Q: What surface of the target does the binder cover? The binder is a nanobody, and the target is a bacterial DUF3293 domain-containing protein.

Target sequence: MMNTIYLNTHFKSEANINDWPNDFAIITAYATTGEYWSEQQNKTADSALEGELKEHFNWVKRITGYSPQSGHSEPGWAVNSDWSQACDIGVQFKQDAIYYVSNNILTVSYCDERRKEVYVGKFLERLTHCGG

Starting nanobody: QVQLVESGGGLVQAGGSLRLSCAASGRTSSIAAMGWFRQAPGKERESVAAITRAFGSTHYADSVKGRFTISRDNSKNTVYLQMNSLKPEDTAVYYCAAEAVTPGSGRLTYQYWGQGTQVTVSS

Predicted structure:
């Protein structure tokens, strides 16, 4: 059963991002829910993820996931990966779950053997532009 | 659980070549990386080569760079170690290993190991 905290996630992006692909993943390298990492550990993992993504993909954008209820937020990356590779990237970066967007439909998947797209909502309805 | 089965070890003369294989089965989607370690008699086990699942990025111990190549098949569940220009100091038991994550945790909690395969390089 999907952890319900993942079903409430919203996103913030730079206002200048208006070329969203039809299909892309959203992945963080920050410590998964229930774990505590130092600011430096999170930043080191985030930089490693950025480096790998930019080496292998041609569309990589900063995006931040947040909970409207708690205000908790985590920086992450939107990337034009396919879904199966996004789950594998999640495993490599020790993530419980990743998000995927296909034609504005937002899903969440556990990265491991439980991987299965679970409907969350419409991506653009959950997206806020910073500064706008 | 992940199970690892190695093959391909044996006796070879210095300067020769061997290819090791390791097949993973079970919960292979939880694997973050696979690789090879070796242990010579009286020495500690050491990393030899590794390959990540998501990107296929490789890492090698300095002592084997340029001589050994790690690769994988299309499924990403079988990895190979091509060992060229073998030296007597490469003599060891070679172990396949997999690093996996615990579901729902994000922690590195498992290393899975094969039984090992002997490589002996004679002068």
């Amino acid at each position: 059963m999907m952890n319900t905290i993942y079903l409430n996630t919203h996103f913030k992006s730079e206002a200048n991002i208006n070329d969203w692909p039809n299909d892309f993943a959203i992945i963080t390298a920050y410590a998964t829910t229930g774990e505590y990492w130092s600011e430096q550990q999170n930043k080191t993992a985030d930089s490693a993820l950025e480096g790998e993504l930019k080496e292998h993909f041609n569309w990589v954008k900063r995006i931040t996931g947040y909970s409207p209820q708690s205000g908790h937020s985590e920086p992450g990356w939107a990337v034009n990966s396919d879904w199966s590779q996004a789950c594998d990237i999640g495993v490599q970066f020790k993530q419980d779950a990743i998000y995927y967007v296909s034609n504005n439909i937002l899903t969440v998947s556990y990265c491991d053997e439980r991987r299965k797209e679970v409907y969350v909502g419409k991506f653009l309805e959950r997206l806020t532009h910073c500064g706008g | 659980q992940v199970q690892l089965v190695e093959s391909g070890g044996g006796l070879v003369q210095a300067g020769g070549s061997l290819r090791l294989s390791c097949a993973a089965s079970g919960r292979t989607s939880s694997i973050a990386a696979m690789g090879w370690f070796r242990q010579a008699p009286g020495k500690e086990r050491e990393s030899v080569a590794a390959i990540t699942r998501a990107f296929g990025s490789t890492h090698y111990a300095d002592s084997v760079k340029g001589r050994f190549t790690i690769s994988r098949d299309n499924s990403k569940n079988t990895v190979y170690l091509q060992m060229n220009s073998l030296k007597p100091e490469d003599t060891a038991v070679y172990y396949c290993a997999a690093e996996a994550v615990t579901p729902g945790s994000g922690r590195l909690t498992y290393q899975y190991w094969g039984q090992g395969t002997q490589v002996t390089v004679s002068s």

A: It covers a helical patch and the neighbouring loops. CDR2 lies against the target's Glu52, His56, Phe57, Asp88, Ile89 and Gln92. CDR1 meets target Val91 and Glu113, while CDR3 reaches target Glu35, Lys94, Asp96 and Asp112. Numbering runs sequentially along each chain, without an antibody scheme. All structures and binding effects here are computed, and none is measured.

Q: With the starting nanobody as the reference, the best design so far, what comes of serine 29 to leucine, alanine 32 to tyrosine, valine 101 to proline and proline 103 to tyrosine?

A: This candidate is predicted to bind much more weakly. In the reference, these positions touch target Glu113, Val91, Lys94 and Asp112, respectively. The tyrosines may be too bulky, but no reliable pose emerges to show it.

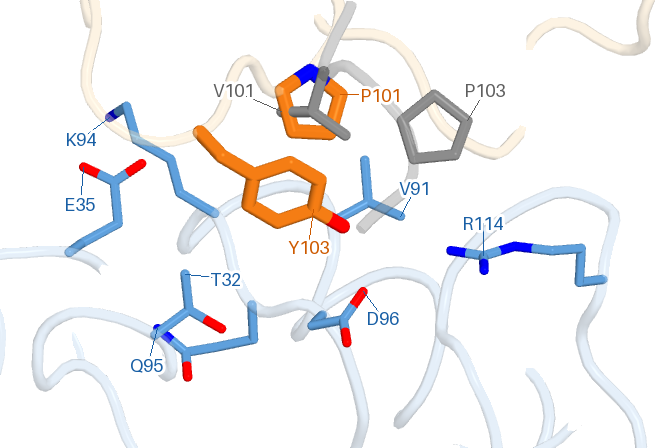
Proline 103 to tyrosine and valine 101 to proline, overlaid on the reference pose near target Val91 and Lys94, with old side chains gray, new ones orange and target residues blue. The close-ups each come from a single predicted structure, whose polar contacts are dashed; only those that persist from model to model count as bonds in the text.

Q: What about serine 29 to leucine, arginine 53 to asparagine, alanine 54 to proline and glycine 106 to phenylalanine?

A: Weaker binding is predicted, and the pose is uncertain. In CDR2, Arg53 forms a salt bridge with target Asp88, which neutral asparagine cannot do, and proline could distort the loop. Neither can be singled out.

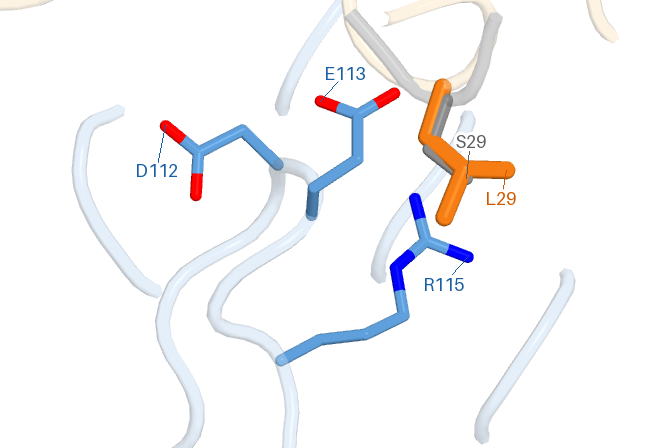
Serine 29 to leucine beside target Asp112, Glu113 and Arg115.

Q: And glycine 26 to alanine, arginine 53 to lysine and serine 57 to tryptophan?

A: The candidate is predicted to bind far more weakly, with no dependable placement. Lysine keeps the charge but may not match arginine's geometry at target Asp88. Tryptophan also adds bulk where Ser57 only grazes target Glu52.

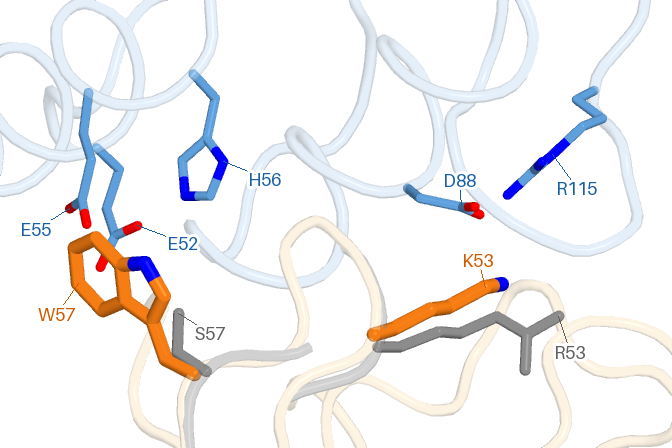
Serine 57 to tryptophan and arginine 53 to lysine, overlaid on the reference pose near target Glu52 and Asp88.

Q: How do phenylalanine 55 to valine, serine 105 to histidine and arginine 107 to valine fare?

A: Predicted binding is much weaker, and the binder's position is unresolved. Its Phe55 rests against target Glu52, His56, Phe57 and Ile89, a span that valine is probably too short to fill. Arg107's contact with target Glu35 is also at stake.

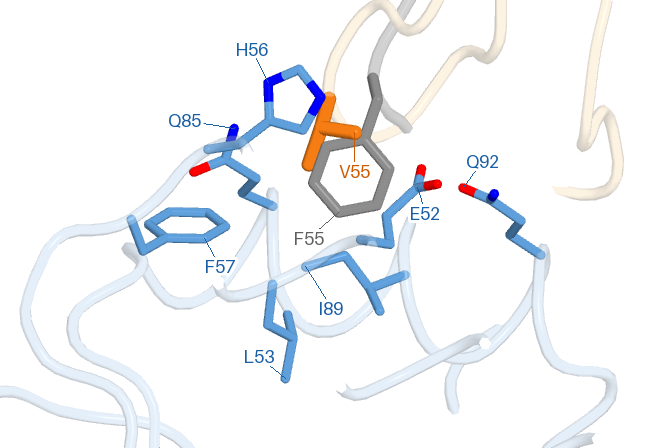
Phenylalanine 55 to valine among target Glu52, His56, Phe57 and Ile89.

Q: What of threonine 52 to asparagine with alanine 54 to serine?

A: The pair is predicted to bind more weakly, without a trustworthy pose. Binder Thr52 touches target Gln92, and Ala54 nestles against target Asp88, Ile89 and Gln92. More polar side chains may suit this close packing poorly.

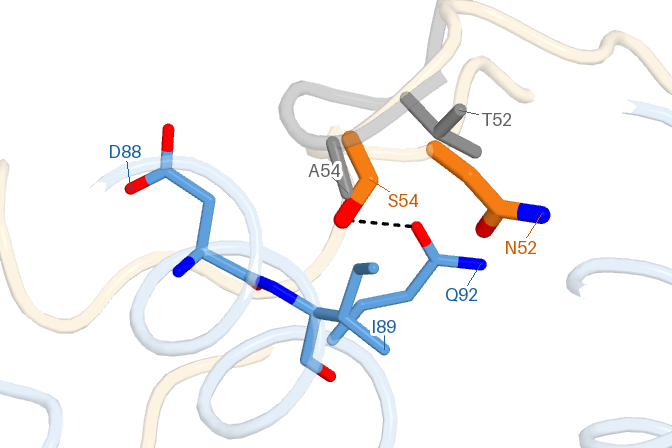
Alanine 54 to serine and threonine 52 to asparagine beside target Asp88, Ile89 and Gln92.

Q: And valine 101 to proline with proline 103 to arginine?

A: This candidate is predicted to bind more tightly and becomes the reference. The two CDR3 positions give up their packing on target Lys94 and Asp112, and Pro101 just brushes target Val91. Elsewhere, binder Ser29 gains a backbone hydrogen bond to target Arg115 and Arg53 settles against target Asp88, though Gly104 loses its bond to target Asp96. Moving the proline may reshape the loop and reseat the binder.

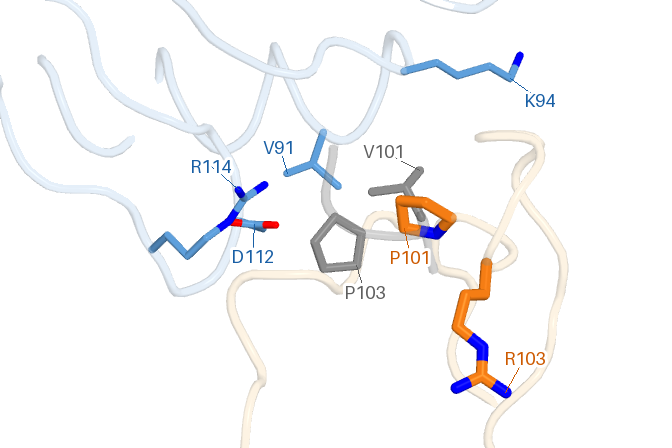
Valine 101 to proline and proline 103 to arginine near target Val91, Lys94 and Asp112.

Q: What follows from alanine 54 to asparagine and phenylalanine 55 to tryptophan?

A: Much weaker binding is predicted, and no clear pose forms. Binder Ala54 now makes a backbone hydrogen bond to target Gln85, with Phe55 packed alongside on target His56 and Ile89. Enlarging both may overfill the site.

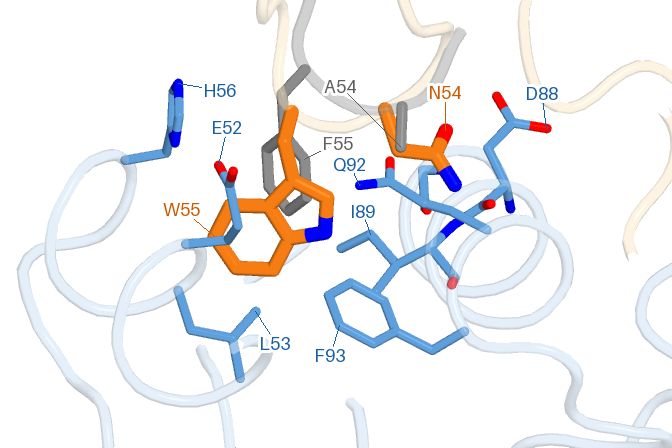
Phenylalanine 55 to tryptophan and alanine 54 to asparagine, overlaid on the reference pose near target His56, Gln85 and Ile89.

Q: What about arginine 53 to lysine, alanine 54 to glycine and phenylalanine 55 to methionine?

A: These are predicted to bind far more weakly, with the docking left uncertain. Glycine removes the methyl group facing target Asp88 and Ile89, and methionine lacks a flat ring. The more flexible trio may fit the helices less well.

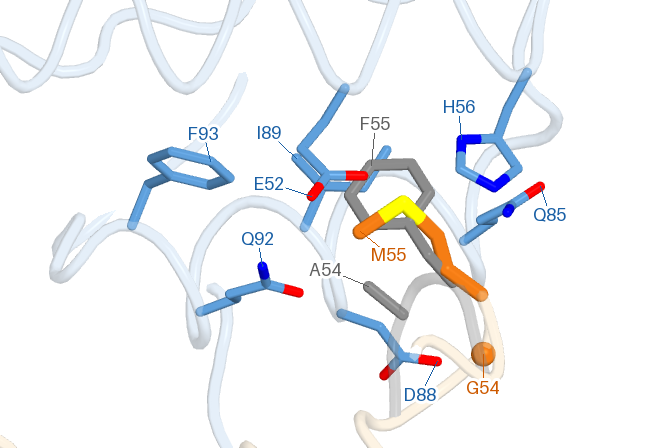
Phenylalanine 55 to methionine and alanine 54 to glycine, overlaid on the reference pose near target His56, Asp88 and Ile89.

Q: And serine 29 to leucine, isoleucine 31 to leucine, alanine 100 to arginine and glycine 104 to lysine?

A: Tighter binding is predicted, so these replacements carry forward. In CDR1, Leu29 packs against target Glu113 and Arg115, and its backbone bond shifts from Arg115 to Glu113. Leucine plausibly covers the nonpolar stems of those charged side chains, though it also appears in weaker candidates. Leu31 still skims target Val91, while Arg100 and Lys104 find no lasting partner. Binder Pro101 gains contact with target Lys94, and framework Lys76 loses its salt bridge to target Asp88.

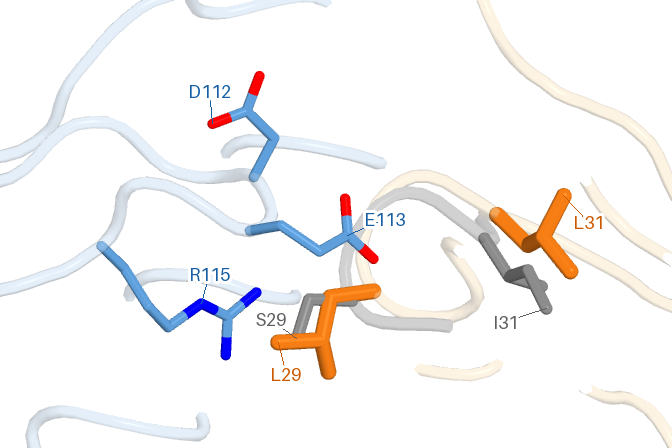
Serine 29 to leucine and isoleucine 31 to leucine near target Asp112, Glu113 and Arg115.

Q: How about threonine 28 to isoleucine, phenylalanine 55 to glutamate and serine 105 to aspartate?

A: The prediction is much weaker binding, with no settled pose. Glutamate puts a negative charge where the ring lay against target Glu52 and Ile89, which probably costs packing and adds repulsion.

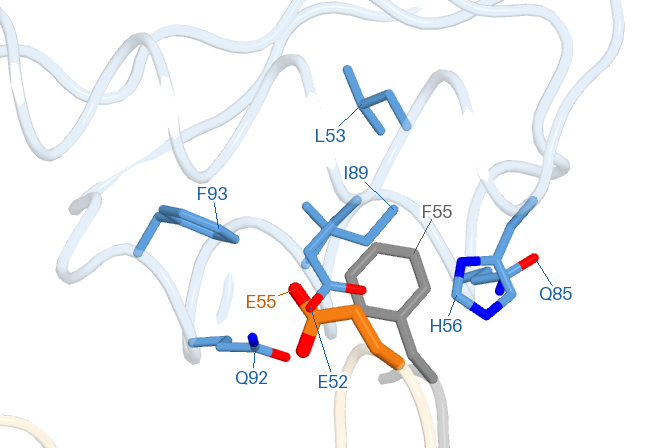
Phenylalanine 55 to glutamate, overlaid on the reference pose near target Glu52, His56 and Ile89.

Q: And threonine 52 to isoleucine with leucine 108 to asparagine?

A: This pair is predicted to bind more tightly, making a new reference. Binder position 52 grazes target Gln92 before and after, and Asn108 adds only a faint touch on target Lys94. The contacts do not explain the gain.

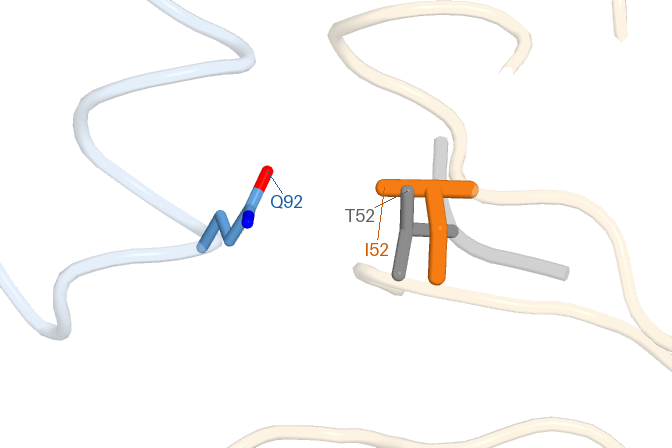
Threonine 52 to isoleucine beside target Gln92.

Q: What comes of glycine 26 to tyrosine, alanine 54 to asparagine and phenylalanine 55 to methionine?

A: Binding is predicted to be far weaker, and the pose is unreliable. The binder's alanine and ring again leave their places against target Ile89, a likely cost, although tyrosine near target Glu113 could contribute.

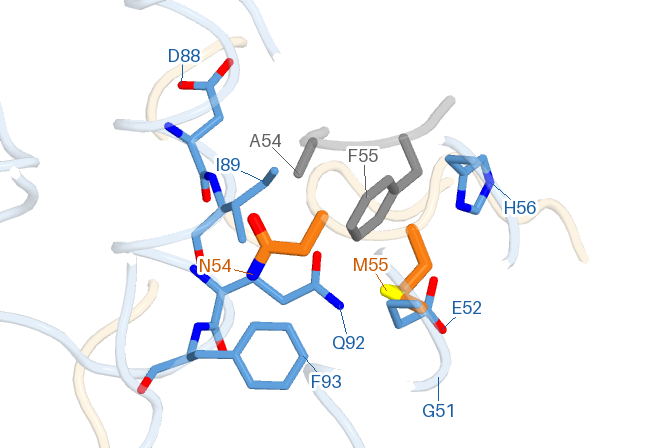
Phenylalanine 55 to methionine and alanine 54 to asparagine, overlaid on the reference pose near target His56, Asp88 and Ile89.

Q: What about leucine 29 to phenylalanine, serine 30 to glycine and isoleucine 52 to leucine?

A: This candidate is predicted to bind more weakly. Phe29 still lies on target Glu113 and Arg115, but lacks leucine's contact with target Asp112 and its backbone bond to Glu113, so the ring may sit less well. Binder positions 30 and 52 remain marginal contacts.

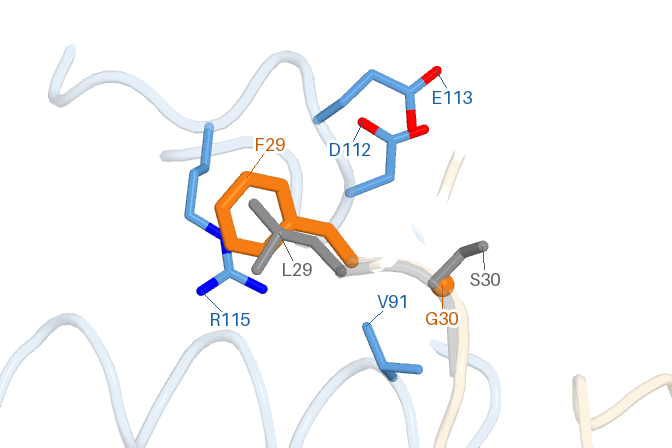
Leucine 29 to phenylalanine and serine 30 to glycine near target Val91, Asp112, Glu113 and Arg115.

Q: And serine 30 to aspartate with serine 57 to alanine?

A: Much weaker binding is predicted, although the contacts hardly change. Binder Asp30 lightly touches target Val91 and Glu113, as serine does, and Ala57 loses a faint contact with target His56. Repulsion between aspartate and Glu113 is a plausible cause.

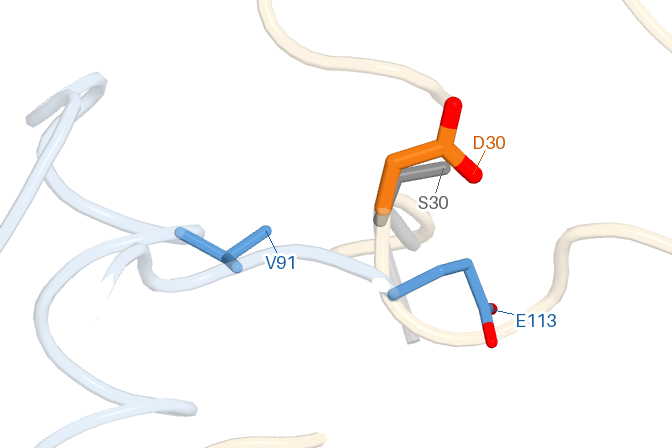
Serine 30 to aspartate beside target Val91 and Glu113.

Q: How do serine 30 to glycine, leucine 31 to isoleucine and serine 57 to threonine fare?

A: They are predicted to bind more tightly and enter the reference. Gly30 makes a backbone hydrogen bond to target Glu113, while the other two positions keep their light contacts. Binder Arg100 gains a salt bridge to Glu113, Leu29 a backbone bond to target Arg115, and Phe55 a contact with target Phe57. Thr28's bond to Glu113 and some packing on target Gln92 are lost. Glycine may let CDR1 settle closer, but context seems to matter, since it also appears in the weaker Phe29 candidate.

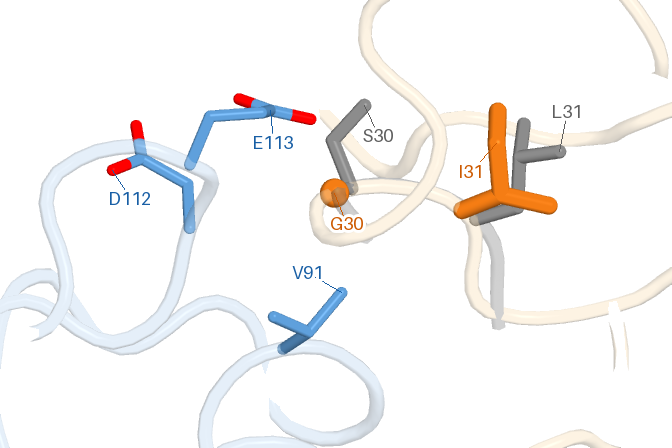
Serine 30 to glycine and leucine 31 to isoleucine near target Val91, Asp112 and Glu113.

Q: What of arginine 100 to alanine and proline 101 to valine?

A: Restoring these starting residues gives weaker predicted binding. Alanine loses the salt bridge to target Glu113, and valine keeps target Lys94 but loses Val91. Binder Arg27 also loses its bridge to Glu113, and Arg103 its contact with target Glu35. These losses appear to outweigh gains such as Thr28's recovered bond.

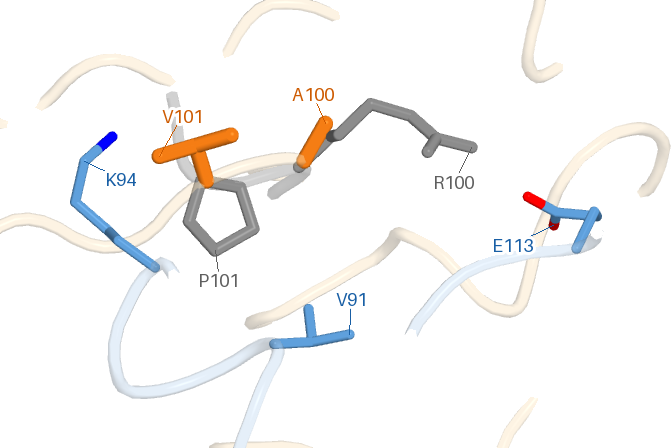
Proline 101 to valine and arginine 100 to alanine near target Val91, Lys94 and Glu113.

Q: And glycine 30 to glutamate, alanine 54 to arginine and phenylalanine 55 to lysine?

A: This candidate is predicted to bind much more weakly, with no credible pose. Glutamate brings like charge toward target Glu113, and long charged chains replace the snug packing on target Ile89. Nearby acidic residues apparently cannot compensate.

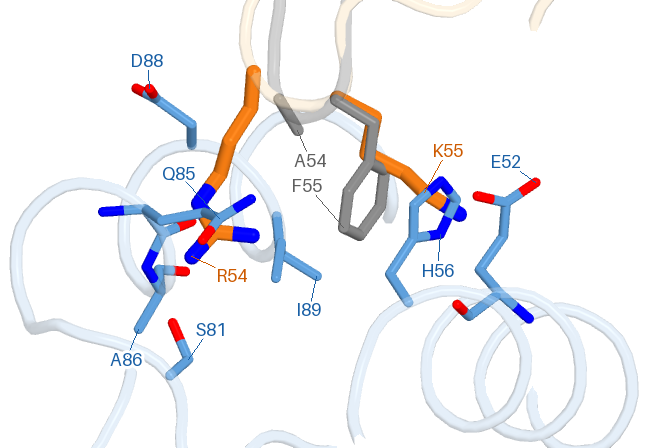
Alanine 54 to arginine and phenylalanine 55 to lysine, overlaid on the reference pose near target Glu52, Asp88 and Ile89.

Q: Which design is best overall?

A: It is the reference carrying Leu29, Gly30, Ile52, Thr57, Arg100, Pro101, Arg103, Lys104 and Asn108. It is predicted to bind much more tightly than the start, with a confidently modelled interface.

Final nanobody: QVQLVESGGGLVQAGGSLRLSCAASGRTLGIAAMGWFRQAPGKERESVAAIIRAFGTTHYADSVKGRFTISRDNSKNTVYLQMNSLKPEDTAVYYCAAERPTRKSGRNTYQYWGQGTQVTVSS

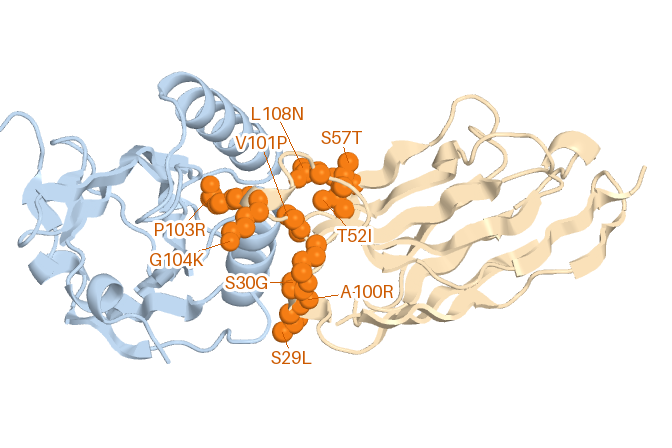
The final complex, with the target pale blue, the binder pale orange and side chains that differ from the start as orange spheres.

Q: What does this target want from a binder?

A: The predictions favor keeping three CDR2 residues: positive Arg53 at target Asp88, small Ala54 against Asp88 and Ile89, and aromatic Phe55 across target Glu52, His56, Phe57 and Ile89. Every candidate altering them is predicted to bind more weakly, though none changes one alone. Framework Lys76 also pairs with Asp88.

At target Glu113, the favored arrangement combines salt bridges from binder Arg27 and Arg100 with backbone bonds from Leu29 and Gly30, the leucine also covering target Arg115. In CDR3, it places Pro101 on target Val91 and Lys94, and Arg103 by target Glu35. The predictions argue against acidic side chains at binder position 30, bulk or added polarity at 54, and exchanging the phenylalanine at 55.